# Editing a minibinder against a YopT-type C58 peptidase

The starting design is a 69-residue minibinder that lays its second strand alongside a strand of its target, a peptidase C58 YopT-type domain-containing protein from Bacteroidota. All structures and binding outcomes here come from prediction rather than measurement.

Target sequence, possibly a single domain of the protein: MVTKNWKNTTATHPNGVCEAATSIWLQQIATNGIVGANSIVATDCDVLQAKCENGTYTWAVDLIDLLGASNATFDAFNGPTINTKQDMLNVLKSMNDNNFRFISATNQGGNGHATALYKFQGTIYFFDPNYAIYSIGTLQSELDLLANQIMSNLSPWTGIAVRLGEMLN

Starting design: MPETLKDLLRRLPKGQRVAIFSAYDPRRALAAPVSDELLDRFPDDDVVEAEQTPEGYWRITIDDKEGRR

Backbone model:
Amino acid sequence: MVTKNWKNTTATHPNGVCEAATSIWLQQIATNGIVGANSIVATDCDVLQAKCENGTYTWAVDLIDLLGASNATFDAFNGPTINTKQDMLNVLKSMNDNNFRFISATNQGGNGHATALYKFQGTIYFFDPNYAIYSIGTLQSELDLLANQIMSNLSPWTGIAVRLGEMLN
Amino acid sequence: MPETLKDLLRRLPKGQRVAIFSAYDPRRALAAPVSDELLDRFPDDDVVEAEQTPEGYWRITIDDKEGRR
């Protein structure tokens, strides 16, 4: 499993920027491809995250607005809830080329965390704005390692949900 | 008399970008181009409001009957 450290050292938003960074990462993939997505600008993250937190917008609204003008589909009406590692493994196995997954993690009473998956040309990328961008192939042992890593990263939260998307580029 | 989402989408060109939001749950939303598949996705839901954004996609809020279960 290859790990590229990602840290938004220029973001200044007091509650963090995880939903904004994840949404911008997906929007950058839709616009510029996976290579371009690794250059997320922190100042855009601060503004977008503030919109999420003022009570007018939610995680889905912000991603939908970013993707609304982009060549992608995203369905946040339905999708799996993750209770076990096997649930996450099933999500990874279900991904086709150009699929992405928005993964929200929440606790009672507030905003939680946002991460994402993207599959392109036999590589699955996992973006966690608190840690890194992870990449793996699709061998069963690689999927098992990534599922363990995702569940470990999301262990502080209990309300883990996955929503389905596709890049049409 | 309220317009259904299906009737609104039929009036839009195929490929027109839309963003569809539930009136009951702001986390329930969808972005897609108008297609025959999308027309059948919400067969019974009424439009609460709709506007075309400056970016050119339509933002549509629906009375999401499934979300009331």
């Amino acid at each position: 499993m290859v790990t590229k450290n990602w840290k938004n050292t220029t973001a200044t938003h007091p509650n963090g920027v995880c939903e904004a960074a994840t949404s911008i990462w997906l929007q950058q993939i839709a616009t510029n491809g996976i290579v371009g997505a690794n250059s997320i600008v922190a100042t855009d993250c601060d503004v977008l995250q503030a919109k999420c937190e003022n009570g007018t917008y939610t995680w889905a609204v912000d991603l939908i607005d970013l993707l609304g003008a982009s060549n992608a589909t995203f369905d946040a009406f339905n999708g799996p809830t993750i209770n076990t590692k096997q649930d996450m493994l099933n999500v990874l196995k279900s991904m086709n080329d150009n699929n992405f997954r928005f993964i929200s993690a929440t606790n009672q009473g507030g905003n939680g965390h946002a991460t994402a998956l993207y599959k392109f040309q036999g590589t699955i990328y996992f973006f966690d704005p608190n840690y890194a961008i992870y990449s793996i192939g699709t061998l069963q042992s690689e999927l098992d390692l990534l599922a363990n890593q995702i569940m470990s990263n999301l262990s502080p939260w209990t309300g883990i949900a996955v929503r389905l998307g596709e890049m049409l580029n | 008399m309220p317009e259904t989402l299906k009737d609104l989408l039929r009036r839009l060109p195929k490929g027109q970008r839309v963003a569809i939001f539930s009136a009951y749950d702001p986390r329930r939303a969808l972005a897609a181009p108008v297609s025959d598949e999308l027309l059948d996705r919400f067969p019974d839901d009424d439009v609460v409001e709709a506007e075309q954004t400056p970016e050119g996609y339509w933002r549509i809020t629906i009375d999401d009957k499934e979300g009331r279960r």

Binder A29 and A31 pair with target A76 and F74 through backbone hydrogen bonds. Binder F21, A29 and A31 rest against I64 in the neighboring target helix, while binder R28, L30 and F42 gather around target F77. Binder R17 hydrogen-bonds to the target backbone at the end of that helix, and binder R41 and R59 form salt bridges with target D75 and D65, respectively. All edits are to the binder.

Round 1. S22L replaces a first-strand serine that grazes target F77. With this edit, engagement with the target will likely be impaired, and the starting design stays. The leucine finds no lasting contact, and binder Y57 loses its hydrogen bond to target D65, perhaps because the added bulk shifts the binder's sheet.

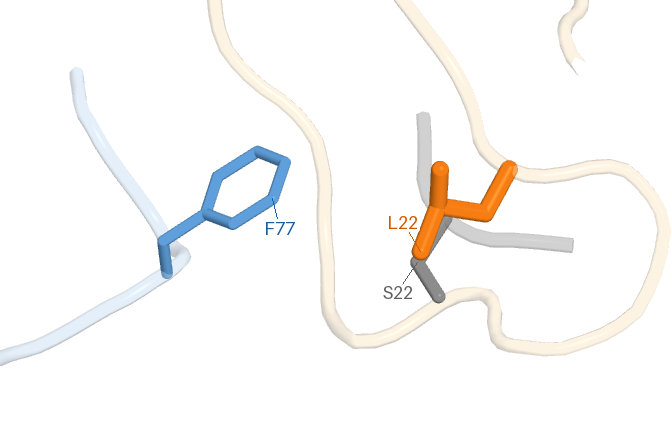
S22L is shown beside target F77, with the old side chain gray, the new one orange and the target blue. These views use one predicted model apiece and draw its polar contacts as dashes; the text counts only contacts that most of the models share.

Round 2. K14R alters a loop residue with no stable contact with the target. The predicted effect on binding is about neutral, and the edit is not kept. Arginine makes no stable contact either, and it preserves the charge, which probably explains the similar result.

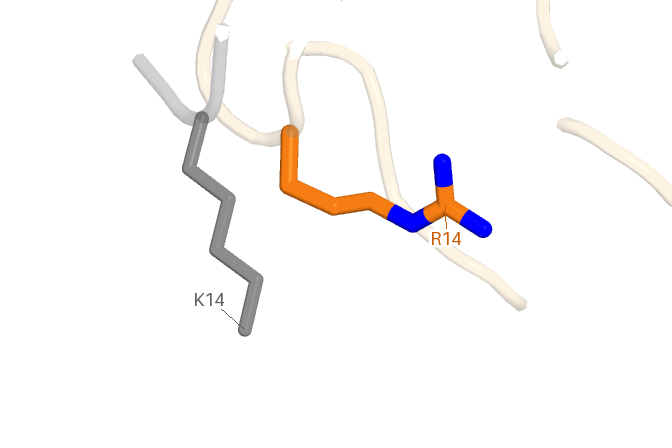
K14R is shown with no target residue near enough to draw.

Round 3. R17K, R27K, L30M and R41E are made together. Beforehand, binder R17 bonds to the backbone of target L67, G68, S70 and A72, R27 lies on target T58, L30 lies on target D75 and F77, and R41 pairs with target D75. The modelled result is a large loss of binding relative to the best design so far, and all four are dropped. K17 keeps only the bond to target S70, and E41 loses the salt bridge. K27 moves to target W59 and A60, while M30 keeps the leucine's partners. The lost bonds and an acid placed near target D75 are plausible causes, but no edit is isolated.

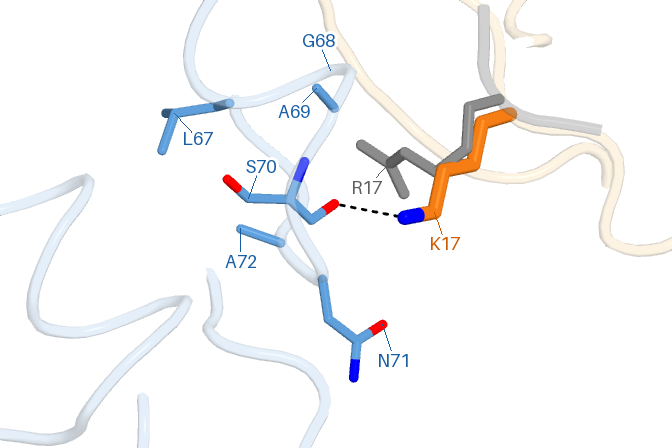
R17K is shown with target L67 through A72.

Round 4. L30K changes the second-strand leucine lying against target D75 and F77. According to the model, this likely diminishes binding, so leucine stays. Lysine keeps both partners and even adds a salt bridge to target D75. That bridge may not repay the cost of putting a charge where leucine offered a nonpolar surface to the aromatic ring.

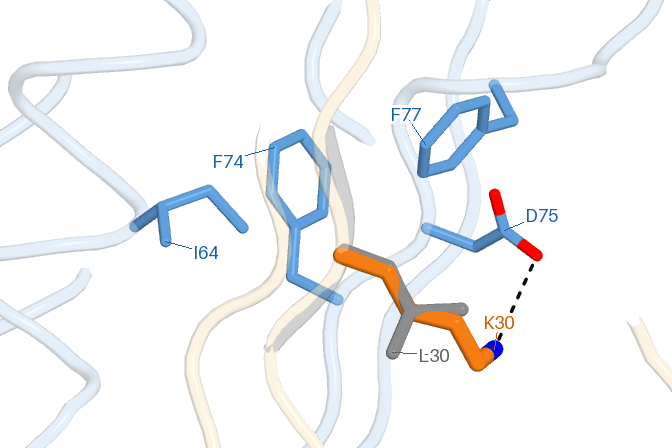
L30K is shown with target I64, F74, D75 and F77.

Round 5. A29V enlarges a second-strand residue that touches target I64 and pairs with target A76. The best design so far is expected to remain the better binder. Valine keeps those contacts and adds target A60 and F74, but binder F21 leaves target I64 and binder R28 loses its bond to the target F77 backbone. The branched side chain may crowd its neighbors out of place.

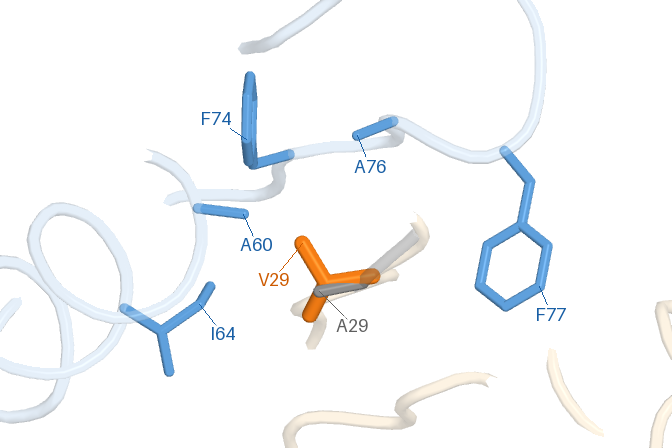
A29V is shown with target A60, I64, F74, A76 and F77.

Round 6. D64E lengthens a binder loop residue that only just reaches target F77. Following this edit, predicted binding is enhanced, and D64E is carried forward. Glutamate now rests against target F77, suggesting that its extra methylene supplies useful reach at the same charge.

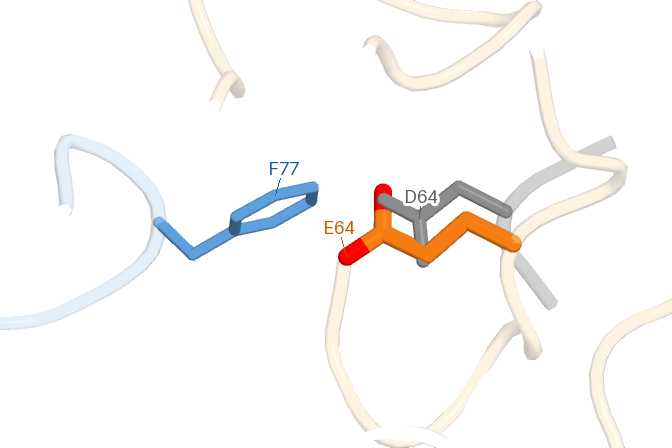
D64E is shown with target F77.

Round 7. S22A removes the hydroxyl from the serine at the edge of target F77. If the binder takes on this edit, engagement will likely be weakened, so serine stays. Alanine still grazes that ring, while binder A32 loses contact with target T73. Since larger and smaller nonpolar replacements both fare worse, the hydroxyl may support the binder's local structure, although the contacts do not show this.

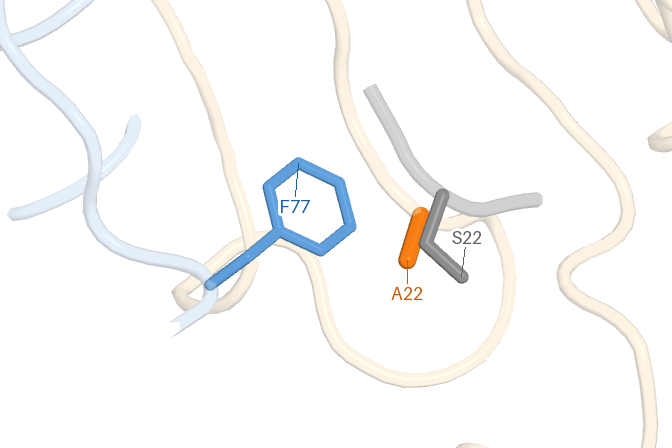
S22A is shown with target F77.

Round 8. R27N shortens a loop residue that now only brushes target W59, A60 and A76. The computed effect on binding is roughly neutral, and arginine is retained. Asparagine settles against target T58, apparently trading one modest contact for another.

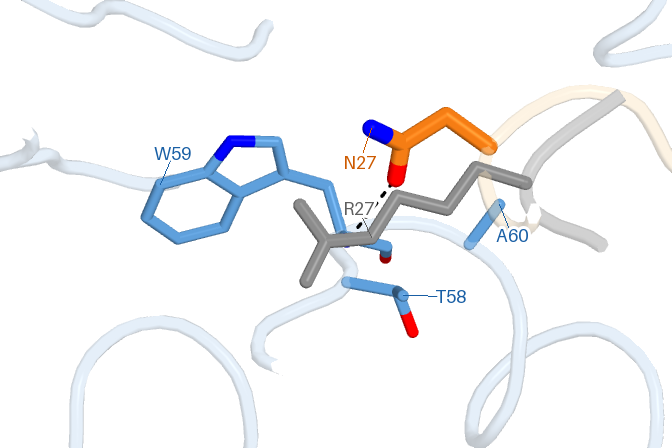
R27N is shown with target T58, W59 and A60.

Round 9. R41W replaces the second-helix arginine that pairs with target D75. The result is a large predicted loss of binding relative to the best design so far, and the edit is discarded. The variant cannot be placed reliably on the target. Tryptophan cannot form the salt bridge, and the result, like that of round 3, is consistent with this charge pair being important.

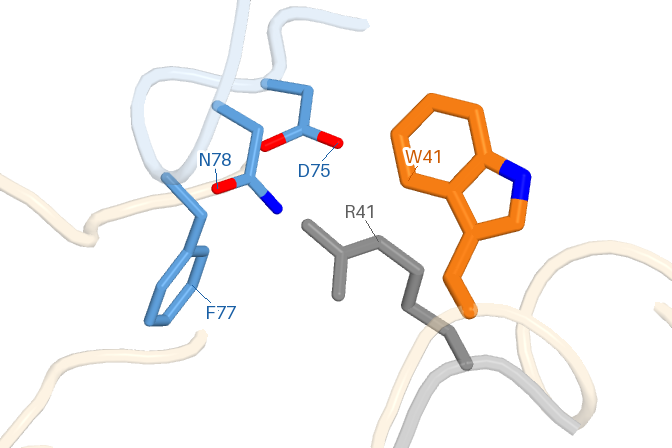
R41W is overlaid on the earlier design's pose, with target D75, F77 and N78.

Round 10. A31L, D46P, E49A and E55Q are combined. Binder A31 touches target I64 and L67 and pairs with target F74, binder E55 lies on target A69, and binder D46 and E49 have no persistent contact. The model indicates that this set likely enhances binding, and all four are carried forward. L31 keeps the alanine's contacts and extends to target G68, Q55 stays on target A69, and P46 and A49 remain off the interface. Binder R17, A32 and P33 lose their packing against target S70, T73 and L168, respectively. Fuller nonpolar coverage of the target helix may explain the gain, though removing three acidic side chains could also contribute.

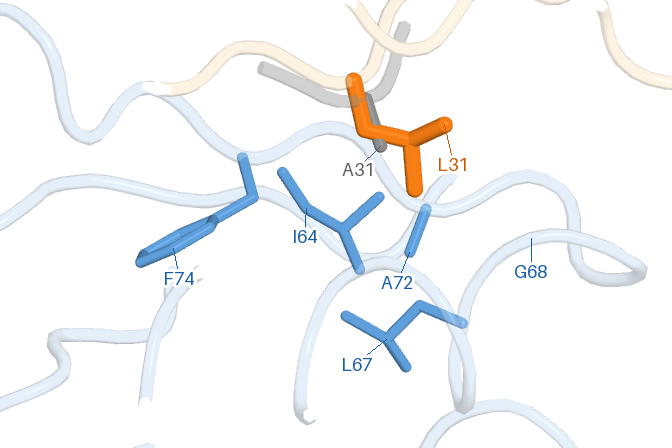
A31L is shown with target I64, L67, G68, A72 and F74.

Round 11. R27N is made in the updated design, where the arginine lies against target T58. With this edit, the best design so far is expected to be outperformed, and N27 is adopted. Asparagine hydrogen-bonds to the backbone of target Y57, W59 and A60 and nestles against target T58, W59 and A60. Its short amide appears to suit the exposed backbone at the start of the helix. These bonds are absent in round 8, so their formation seems to depend on the intervening edits.

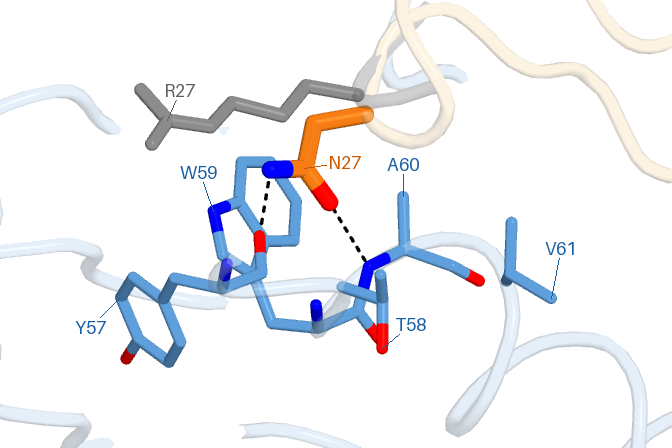
R27N is shown with target Y57 through V61.

Round 12. P26G, N27E, L30G and A32G alter the second strand and the loop before it. Binder P26 touches target T58, N27 bonds to the start of the target helix, L30 covers target D75 and F77, and A32 skims target T73. Following these edits, predicted binding is greatly reduced, and none is kept. No dependable bound arrangement emerges. Three glycines probably loosen the segment, and glutamate may not reproduce the asparagine's bonds, but these effects cannot be separated.

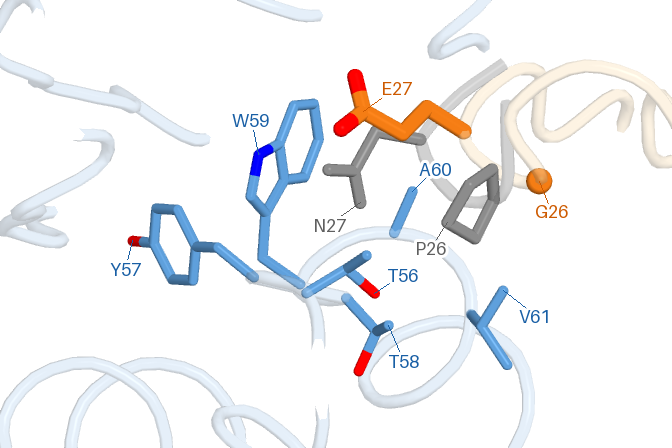
N27E and P26G are overlaid on the earlier design's pose, with target T56 through V61.

Round 13. N27M replaces the asparagine bonded to target Y57, W59 and A60. With methionine, engagement will likely be impaired, so asparagine stays. M27 still touches target T58 and W59 but makes none of the hydrogen bonds, suggesting that packing alone is worth less here.

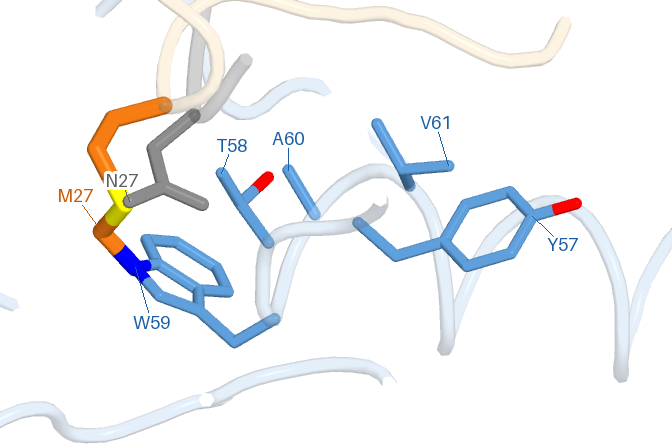
N27M is shown with target Y57 through V61.

Round 14. F21N exchanges a first-strand ring resting on target V61 and I64 for a small amide. The predicted effect on binding is about neutral, and phenylalanine is retained. N21 touches only target V61, while binder I20 loses its packing on target F77 and binder A29 its backbone bond to that residue. The contacts do not explain why these losses are tolerated.

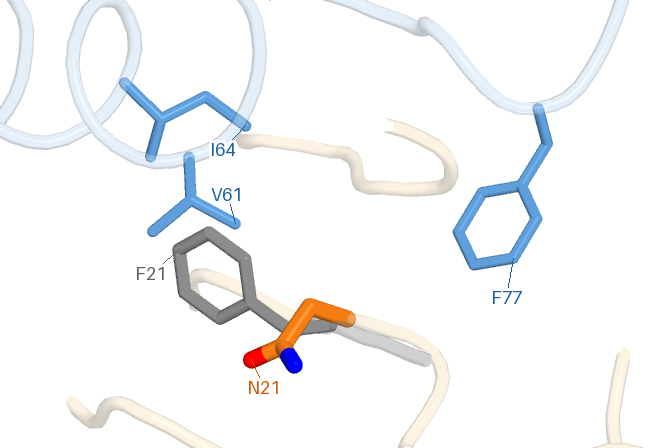
F21N is shown with target V61, I64 and F77.

Round 15. A19E, F21N, L31F and F42M are made together. Binder A19 grazes target I64, binder F21 and L31 cover the target helix, and binder F42 lies on target F77. The computed result is a large loss of binding against the best design so far, and the set is dropped. E19, N21 and M42 hold no stable contacts, and F31 keeps target I64 and F74 but loses L67 and G68. Binder E64 and A29 also lose target F77, and binder R17 loses its bond to target N71. Because F21N alone is tolerated, the cause probably lies in the other edits or the combination, which thins the packing at both nonpolar patches.

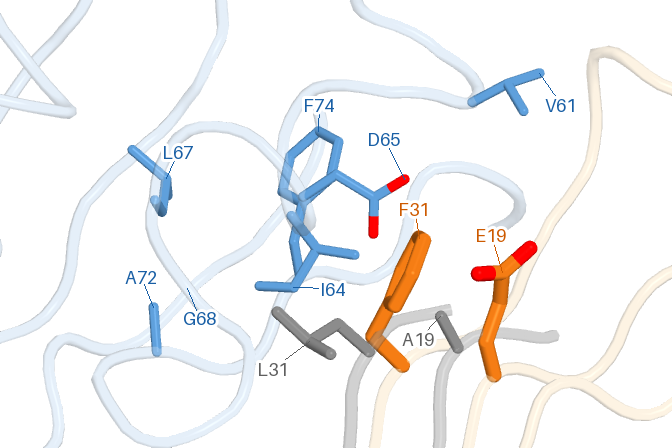
L31F and A19E are shown with target V61, I64, D65, L67, G68, A72 and F74.

Round 16. L31P replaces the leucine that covers target I64, L67 and G68 and pairs with target F74. The best design so far is predicted to remain by far the better binder, and leucine stays. The variant's position on the target is uncertain. Proline lacks a backbone amide hydrogen and fits poorly in strands, so it probably disrupts the pairing.

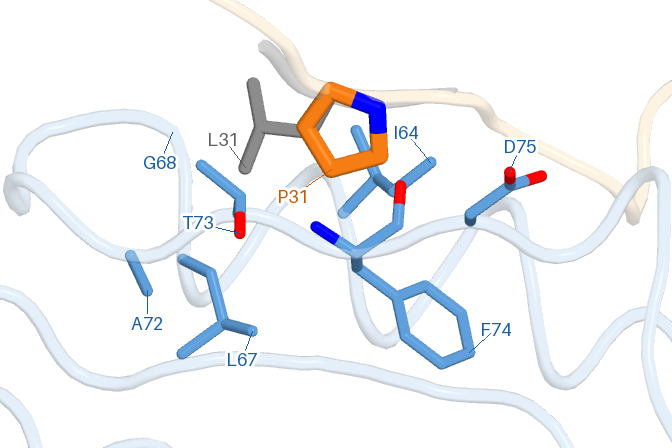
L31P is overlaid on the earlier design's pose, with target I64, L67, G68 and A72 through D75.

The best design overall carries R27N, A31L, D46P, E49A, E55Q and D64E. It is predicted to bind far better than the starting design, and its interface is modelled with confidence.

Final design: MPETLKDLLRRLPKGQRVAIFSAYDPNRALLAPVSDELLDRFPDDPVVAAEQTPQGYWRITIDEKEGRR

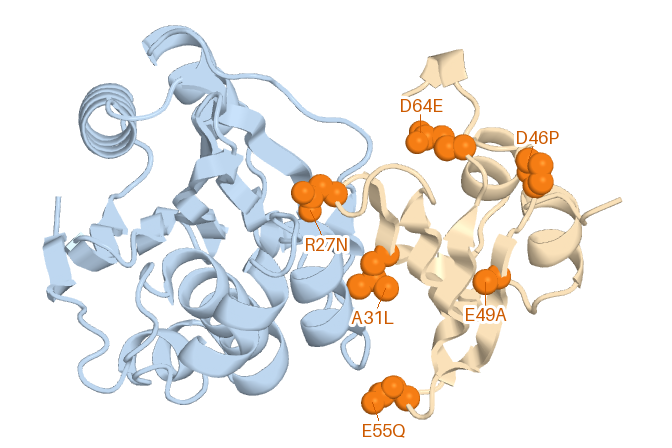
The final complex is shown with the target pale blue, the binder pale orange and the side chains that differ from the start as orange spheres.

For this target, the predictions favor a binder strand that pairs through positions 29 and 31 with the backbone of target F74, A76 and F77. Alanine is preferred to valine at binder position 29, while leucine at 31 covers the target helix, although its benefit is seen only alongside other edits. Around target F77, the favored design places nonpolar I20, L30 and F42 and the long side chains of R28 and E64. Serine is preferred at binder position 22, whereas the ring at 21 appears replaceable on its own.

The predictions also favor polar side chains that meet the backbone at both ends of the target helix: asparagine at binder position 27, given the other final edits, and arginine at 17. Arginines at binder positions 41 and 59 complement target D75 and D65, though the latter pairing is untested. They disfavor losing binder R41, putting lysine at 30 or proline at 31, and combined edits that fill the pairing segment with glycine or strip away its surrounding nonpolar contacts.